Q: How does a binder grip a surface where charged glutamate, lysine and arginine side chains lie among greasy and aromatic ones? That is the problem at this site on a DUF1353 domain-containing protein from unclassified Caudoviricetes.

The target is: MSEFVFAKPKVEFDYTNGTMVLLEDYVTPECTVPKGFRSNGASTGRALQSFYPSFHTYLPAALVHDYMYATGMWSREEADKLFKYNMEVRLKLSWRYYQLMYVAVRVGGESHYKGKK

The starting binder, a nanobody numbered sequentially along its chain, is: QLQLVETGGGLVKPGGSLRLSCVVSGFSIFTLKMAWVRQAPGKELEWVSSINRLADSTYYEDSVKGRFTISTDNAKNTLYLQMSSLKPEDTAVYYCARVDSGGAGSVDGLTHWGQGTQVTVSS

Predicted starting complex, target first:
Amino acid sequence: MSEFVFAKPKVEFDYTNGTMVLLEDYVTPECTVPKGFRSNGASTGRALQSFYPSFHTYLPAALVHDYMYATGMWSREEADKLFKYNMEVRLKLSWRYYQLMYVAVRVGGESHYKGKK
Amino acid sequence: QLQLVETGGGLVKPGGSLRLSCVVSGFSIFTLKMAWVRQAPGKELEWVSSINRLADSTYYEDSVKGRFTISTDNAKNTLYLQMSSLKPEDTAVYYCARVDSGGAGSVDGLTHWGQGTQVTVSS
């Protein structure tokens, strides 16, 4: 079975709030992130943006992760492991980057998670 | 398109064993959260077990814990439920399903399931 390939998400930056807004439904095997969903990357933290400034290279993984955190549809651990899988296997980021981002959400993500713990 | 086909049901005597299979097509089950649910005649749908293979998490309803084992074969994209020490109260139609939302122990948030397979436990 071939691996799922992410489409480029269509987003608009809302500079008045410092967020991005999804312009169309973003469909993945694990969920659909609906049009209008707002993400500020809070679950991944400010430090990651400084270390890995090419936001477009991991944006699909970040959108899914932010959505799962916002809705609580999966447990925090499940969402974090999918985040790592998406970066490692689907987006093919280097181990240095996906491991750092994974550690960051494991350590600092709990306060951003809106589901039951 | 995600499609689910359950097989392996049948008639067994109390104390017997069955293995249910759910062949999944469309997406890899490795990253999906999957569940077995069942519905006995005249009863509401009941969550039995769930698995997220990517997260190495498995969950069981208390009455089946120790008797049922959920597992996957990713090469065959197949979900299994190994049932042992079967009791008459396990009689039901068993469905495999994709869990879109909700935690373990819930039948809310199921988005896809198959036609089901009948399990009958009787003397």

A: It has to cover the nonpolar parts without stranding the charges. All structures and binding outcomes here are computed predictions, not measurements. Each mutant is compared with the parent, the best design so far.

Q: Binder Ser57, in CDR2, hydrogen-bonds to target Glu78. Would the Ser57 to His mutant bind less well than the parent?

A: Yes, far less well, by prediction, and no reliable pose emerges. The bulkier ring may not fit where the hydroxyl meets Glu78.

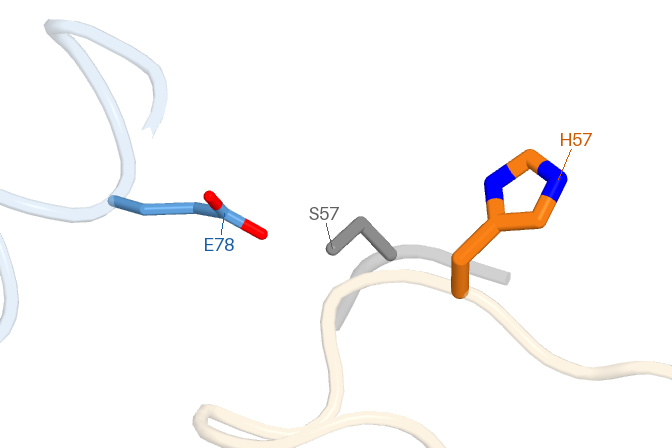
Ser57 to His beside target Glu78, with the old side chain gray, the new one orange and the target blue. Dashes in these pictures mark polar contacts in a single prediction; only those that persist from model to model count as bonds in the text.

Q: Phe27, in CDR1, rests on target Pro29. True or false: Phe27 to Leu makes a weaker binder.

A: True, it is predicted to become much weaker. Its placement is uncertain, and that one contact does not explain so large a loss.

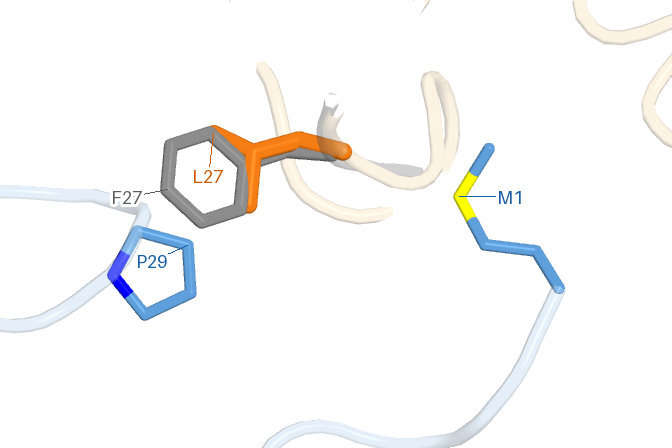
Phe27 to Leu, laid onto the parent's pose, with target Met1 and Pro29.

Q: Asp100, in CDR3, grazes target Glu30, Cys31, Met73 and Trp74. Does Asp100 to Leu favor or disfavor binding?

A: It favors predicted binding and is carried forward. Leu100 packs against Met73 and makes a backbone hydrogen bond with Trp74, though some contacts elsewhere lapse, including binder Thr31's bond to target Arg90. Leucine probably suits these nonpolar neighbors and removes a like charge near Glu30.

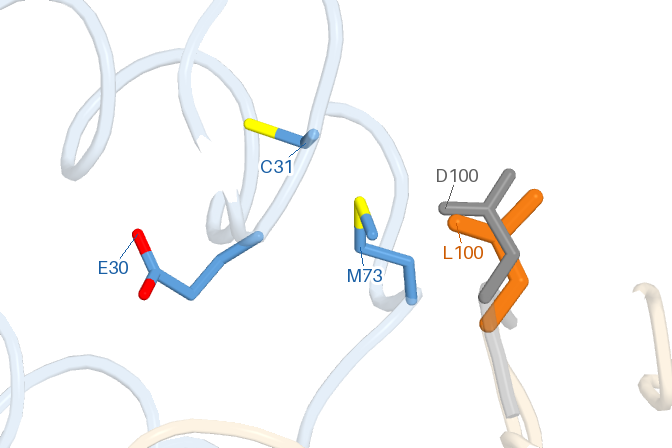
Asp100 to Leu with target Glu30, Cys31 and Met73.

Q: Thr31, in CDR1, hydrogen-bonds to target Glu30 and nestles against it, Leu82 and Tyr85. How does Thr31 to Lys look?

A: Poor; predicted binding deteriorates sharply, with no dependable pose. Lysine is probably too long for this niche.

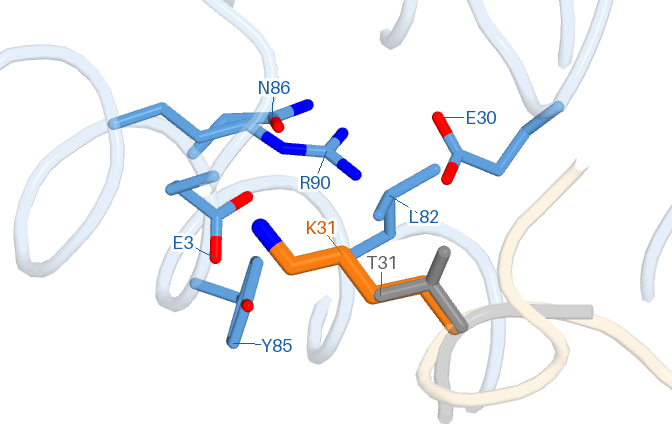
Thr31 to Lys, laid onto the parent's pose, with target Glu30, Leu82, Tyr85 and Arg90.

Q: Binder Ser57 now only brushes target Glu78, while Arg98, in CDR3, hydrogen-bonds to the backbone of target Pro29 and Glu30. Would Ser57 to Lys with Arg98 to His bind less well?

A: Yes, far less well in the model, which finds no convincing arrangement. Histidine may fall short of the backbone that arginine reaches, but either mutation could be responsible.

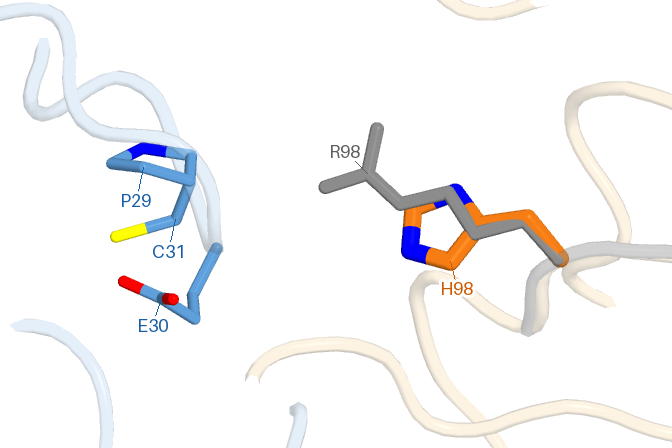
Arg98 to His, laid onto the parent's pose, with target Pro29, Glu30 and Cys31.

Q: In CDR1, Phe30 lies against target Tyr85, and Leu32 just reaches target Pro29. True or false: Phe30 to Tyr with Leu32 to Ile weakens binding.

A: True, modeled binding weakens. Tyr30 still meets Tyr85, while Ile32 has no lasting target contact. The added hydroxyl or the altered branching might disturb the loop.

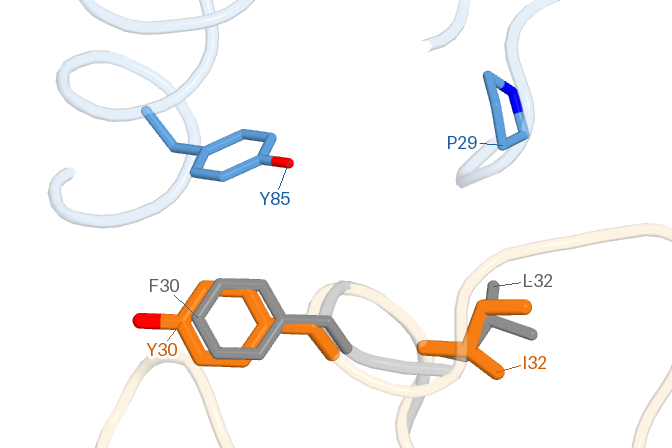
Phe30 to Tyr and Leu32 to Ile with target Pro29 and Tyr85.

Q: Ser28, in CDR1, skims target Met1, and binder Thr31 sits against target Glu30, Leu82 and Tyr85. Comment on Ser28 to Glu with Thr31 to Ser.

A: The pair strongly disfavors predicted binding and leaves the pose unsettled. Losing threonine's methyl could cost packing, or the new charge could be unwelcome.

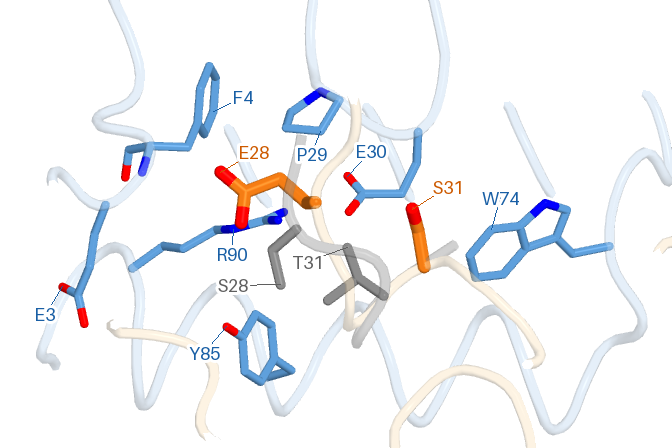
Ser28 to Glu and Thr31 to Ser with target Pro29, Glu30, Tyr85 and Arg90.

Q: Back at binder Phe27, on target Pro29, how does Phe27 to Glu look?

A: Unremarkable, with predicted binding about unchanged, so the parent stays. Glu27 still packs against Pro29. An aromatic ring is apparently not essential here, although leucine fares badly in the earlier parent.

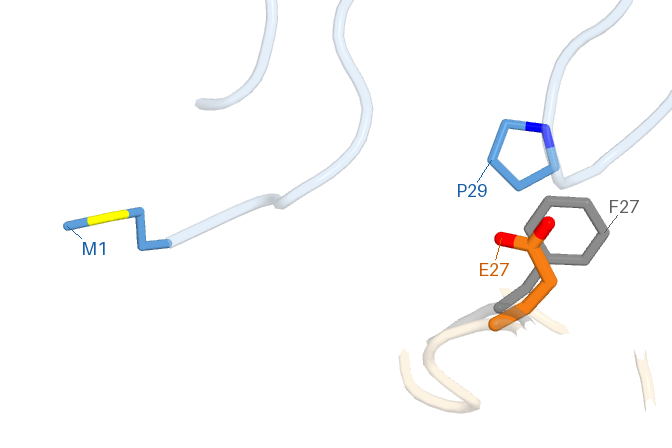
Phe27 to Glu with target Met1 and Pro29.

Q: Ser106, in CDR3, makes no persistent contact with the target. Would Ser106 to Asp bind less well?

A: No, it is expected to bind about as well, and it is not kept. Aspartate also stays clear of the target, which likely explains the indifference.

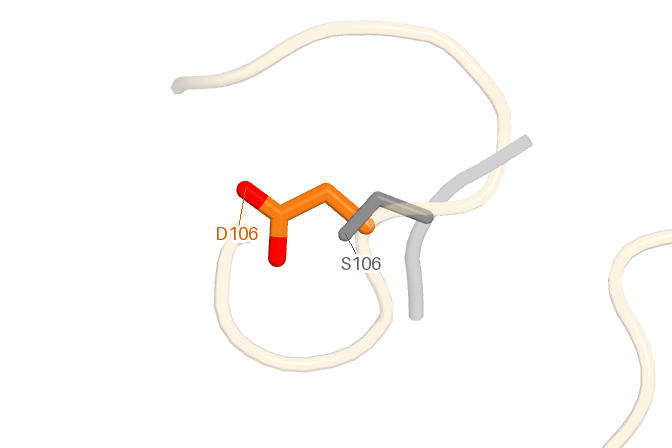
Ser106 to Asp, with no target residue near enough to draw.

Q: Asn52, in CDR2, lightly touches target Trp74 and Glu78. True or false: Asn52 to Asp makes a weaker binder.

A: True, much weaker by prediction. Asp52 puts a negative charge close to Glu78, and repulsion probably outweighs binder Thr31's regained bond to target Arg90.

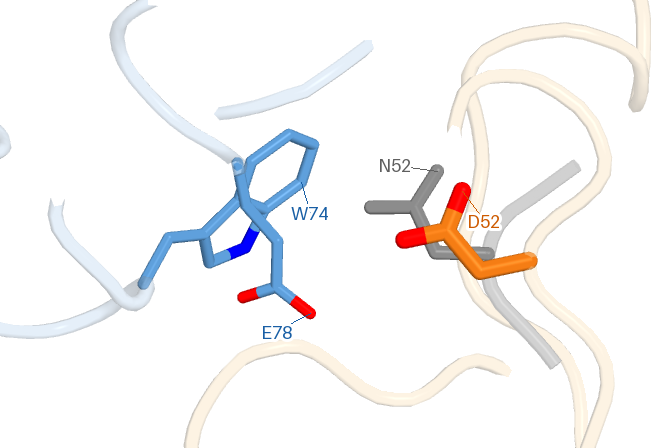
Asn52 to Asp with target Trp74 and Glu78.

Q: Gly102, in CDR3, shares a backbone-to-backbone hydrogen bond with target Met73. Does Gly102 to Tyr favor or disfavor binding?

A: It heavily disfavors computed binding, and no trustworthy pose remains. The loop may need glycine's small size or flexibility to approach so closely.

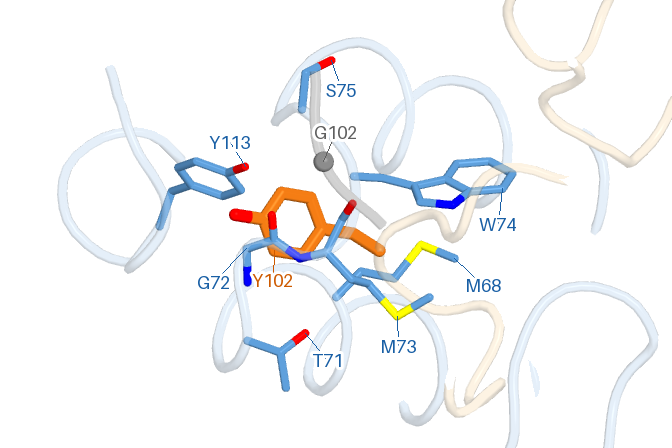
Gly102 to Tyr, laid onto the parent's pose, with target Gly72, Met73, Trp74 and Ser75.

Q: Binder Ser28 grazes target Met1, and binder Phe30 leans on target Tyr85. How does Ser28 to Tyr with Phe30 to Arg look?

A: Poor; predicted binding falls steeply, without a clear pose. Lost aromatic packing is one possible cause, but the pair cannot establish it.

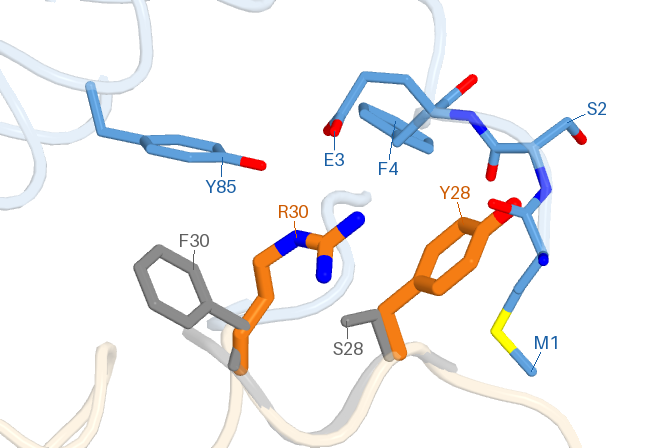
Ser28 to Tyr and Phe30 to Arg, laid onto the parent's pose, with target Met1, Phe4 and Tyr85.

Q: Would Ser28 to Tyr alone, beside target Met1, bind less well than the parent?

A: Yes, far less well in the prediction, again with uncertain placement. Tyrosine suffices for a large loss, perhaps by crowding the start of the target chain, so the effect of Arg30 remains unknown.

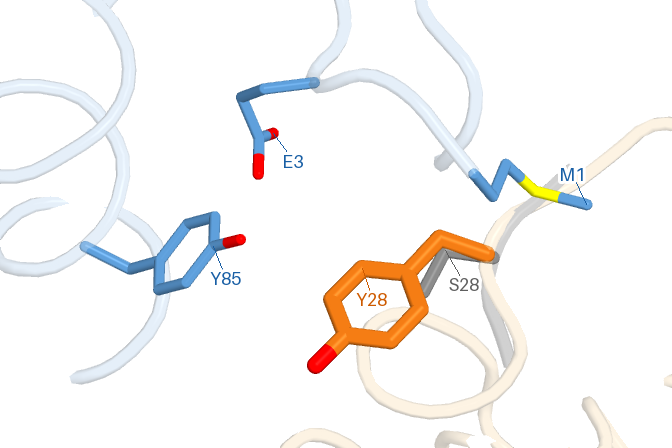
Ser28 to Tyr, laid onto the parent's pose, with target Met1, Glu3 and Tyr85.

Q: Binder Asn52 still only skims target Trp74 and Glu78. True or false: Asn52 to Leu weakens binding.

A: False, predicted binding strengthens, and this becomes the parent. Leu52 packs against both residues, and binder Thr31 regains its bond to target Arg90. Leucine plausibly covers the tryptophan ring and glutamate's carbon chain without aspartate's repulsion.

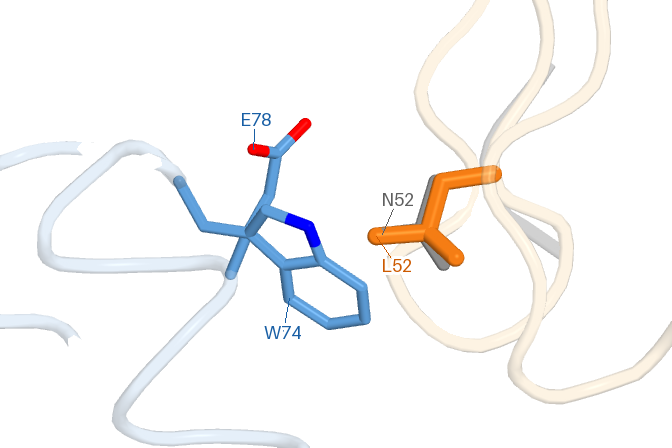
Asn52 to Leu with target Trp74 and Glu78.

Q: Binder Thr31 now hydrogen-bonds to target Glu30 and Arg90, and binder Gly102 to target Met73. Comment on Thr31 to Phe with Gly102 to Val.

A: Together they greatly disfavor modeled binding. Phe31 contacts target Pro29, Glu30, Tyr85 and Arg90 but loses both hydrogen bonds. Val102 keeps its backbone bond and presses on target Met73 and Trp74, while binder Leu100 loses its bond to Trp74. These losses may outweigh new bonds to target Glu78 and Lys81, though neither mutation is isolated.

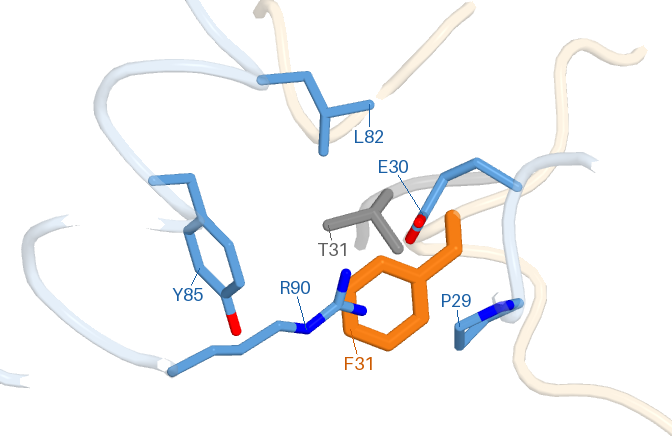
Thr31 to Phe with target Pro29, Glu30, Leu82, Tyr85 and Arg90.

Q: Ala55, in CDR2, rests against target Glu78, and Thr111, in CDR3, has no stable target contact. How does Ala55 to Gln with Thr111 to Asp look?

A: Promising: predicted binding improves, and both are carried forward. Gln55 packs against and hydrogen-bonds to target Glu77, binder Phe27 gains contact with target Phe4, and Asp111 stays off the interface. Glutamine's longer polar reach is a plausible reason, but the credit belongs to the pair.

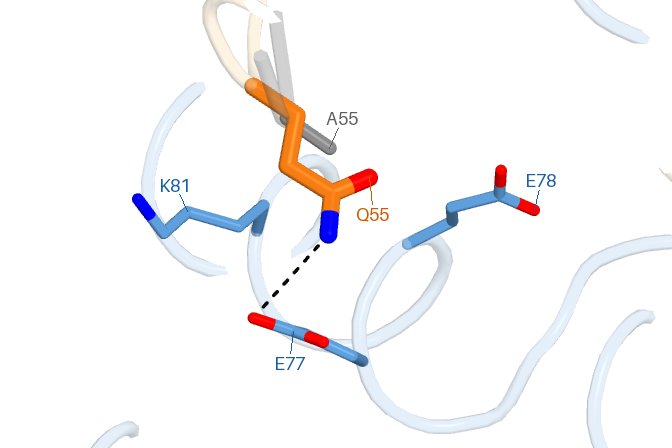
Ala55 to Gln with target Glu77, Glu78 and Lys81.

Q: Binder Gly102 retains its backbone bond to target Met73. Would Gly102 to Trp bind less well?

A: Yes, less well by prediction. Trp102 contacts and hydrogen-bonds to target Glu78 but gives up the Met73 bond, apparently a poor exchange.

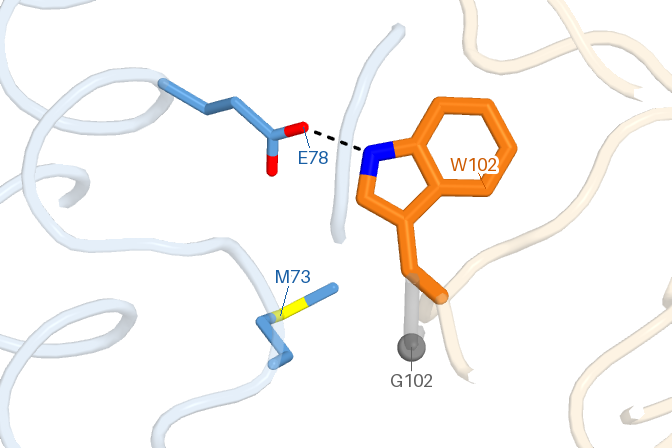
Gly102 to Trp with target Met73 and Glu78.

Q: Binder Phe27 lies against target Phe4 and Pro29, and binder Gly102 bonds to target Met73. True or false: Phe27 to Pro with Gly102 to Asn weakens binding.

A: True, it is expected to weaken. Pro27 keeps Pro29 but loses Phe4. Asn102 keeps the backbone bond and meets target Trp74, while binder Leu100's bond to Trp74 disappears. Either loss could matter.

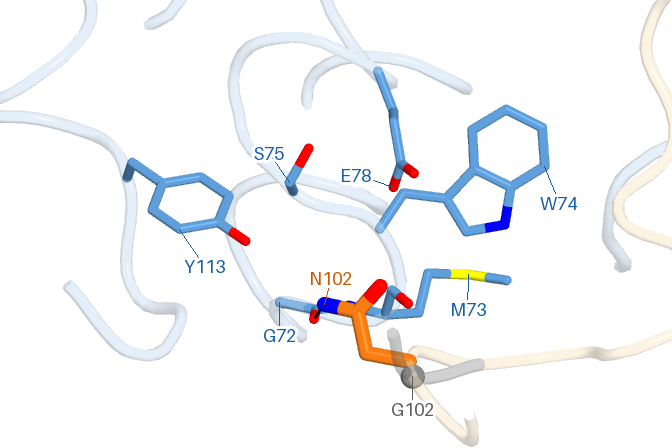
Gly102 to Asn with target Gly72, Met73, Trp74 and Glu78.

Q: Which design comes out best?

A: The one carrying Asp100 to Leu, Asn52 to Leu, Ala55 to Gln and Thr111 to Asp. It is predicted to bind far better than the start, with a confidently modeled interface.

Its sequence is: QLQLVETGGGLVKPGGSLRLSCVVSGFSIFTLKMAWVRQAPGKELEWVSSILRLQDSTYYEDSVKGRFTISTDNAKNTLYLQMSSLKPEDTAVYYCARVLSGGAGSVDGLDHWGQGTQVTVSS

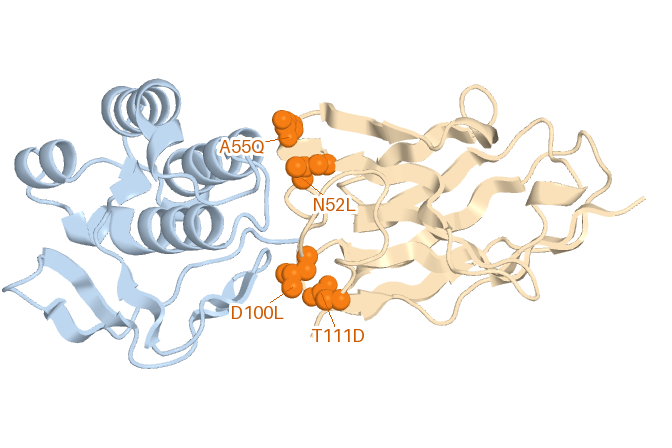
The final complex, target pale blue and binder pale orange, with side chains that differ from the start as orange spheres.

Q: What does this target want from a binder?

A: The predictions favor leucines at binder positions 52 and 100, against target Trp74 and Met73, with binder Lys33 forming a salt bridge to target Glu78. On the target's Leu82 and Tyr85 patch, they favor the binder's small, hydrogen-bonding Thr31, flanked by nonpolar Phe30 and Leu54. Binder Phe27 and Arg98 hold target Pro29, binder Ser101 and Gly102 bond to the backbone of target Met73, and binder Gln55, favored together with Asp111, reaches target Glu77.

On the binder, the predictions argue against a negative charge at 52, leucine at 27, tyrosine at 28, histidine at 57 and bulky rings at 102. Every mutant that replaces Thr31 or Gly102 fares worse, even when it adds contacts, so the models favor leaving both as they are.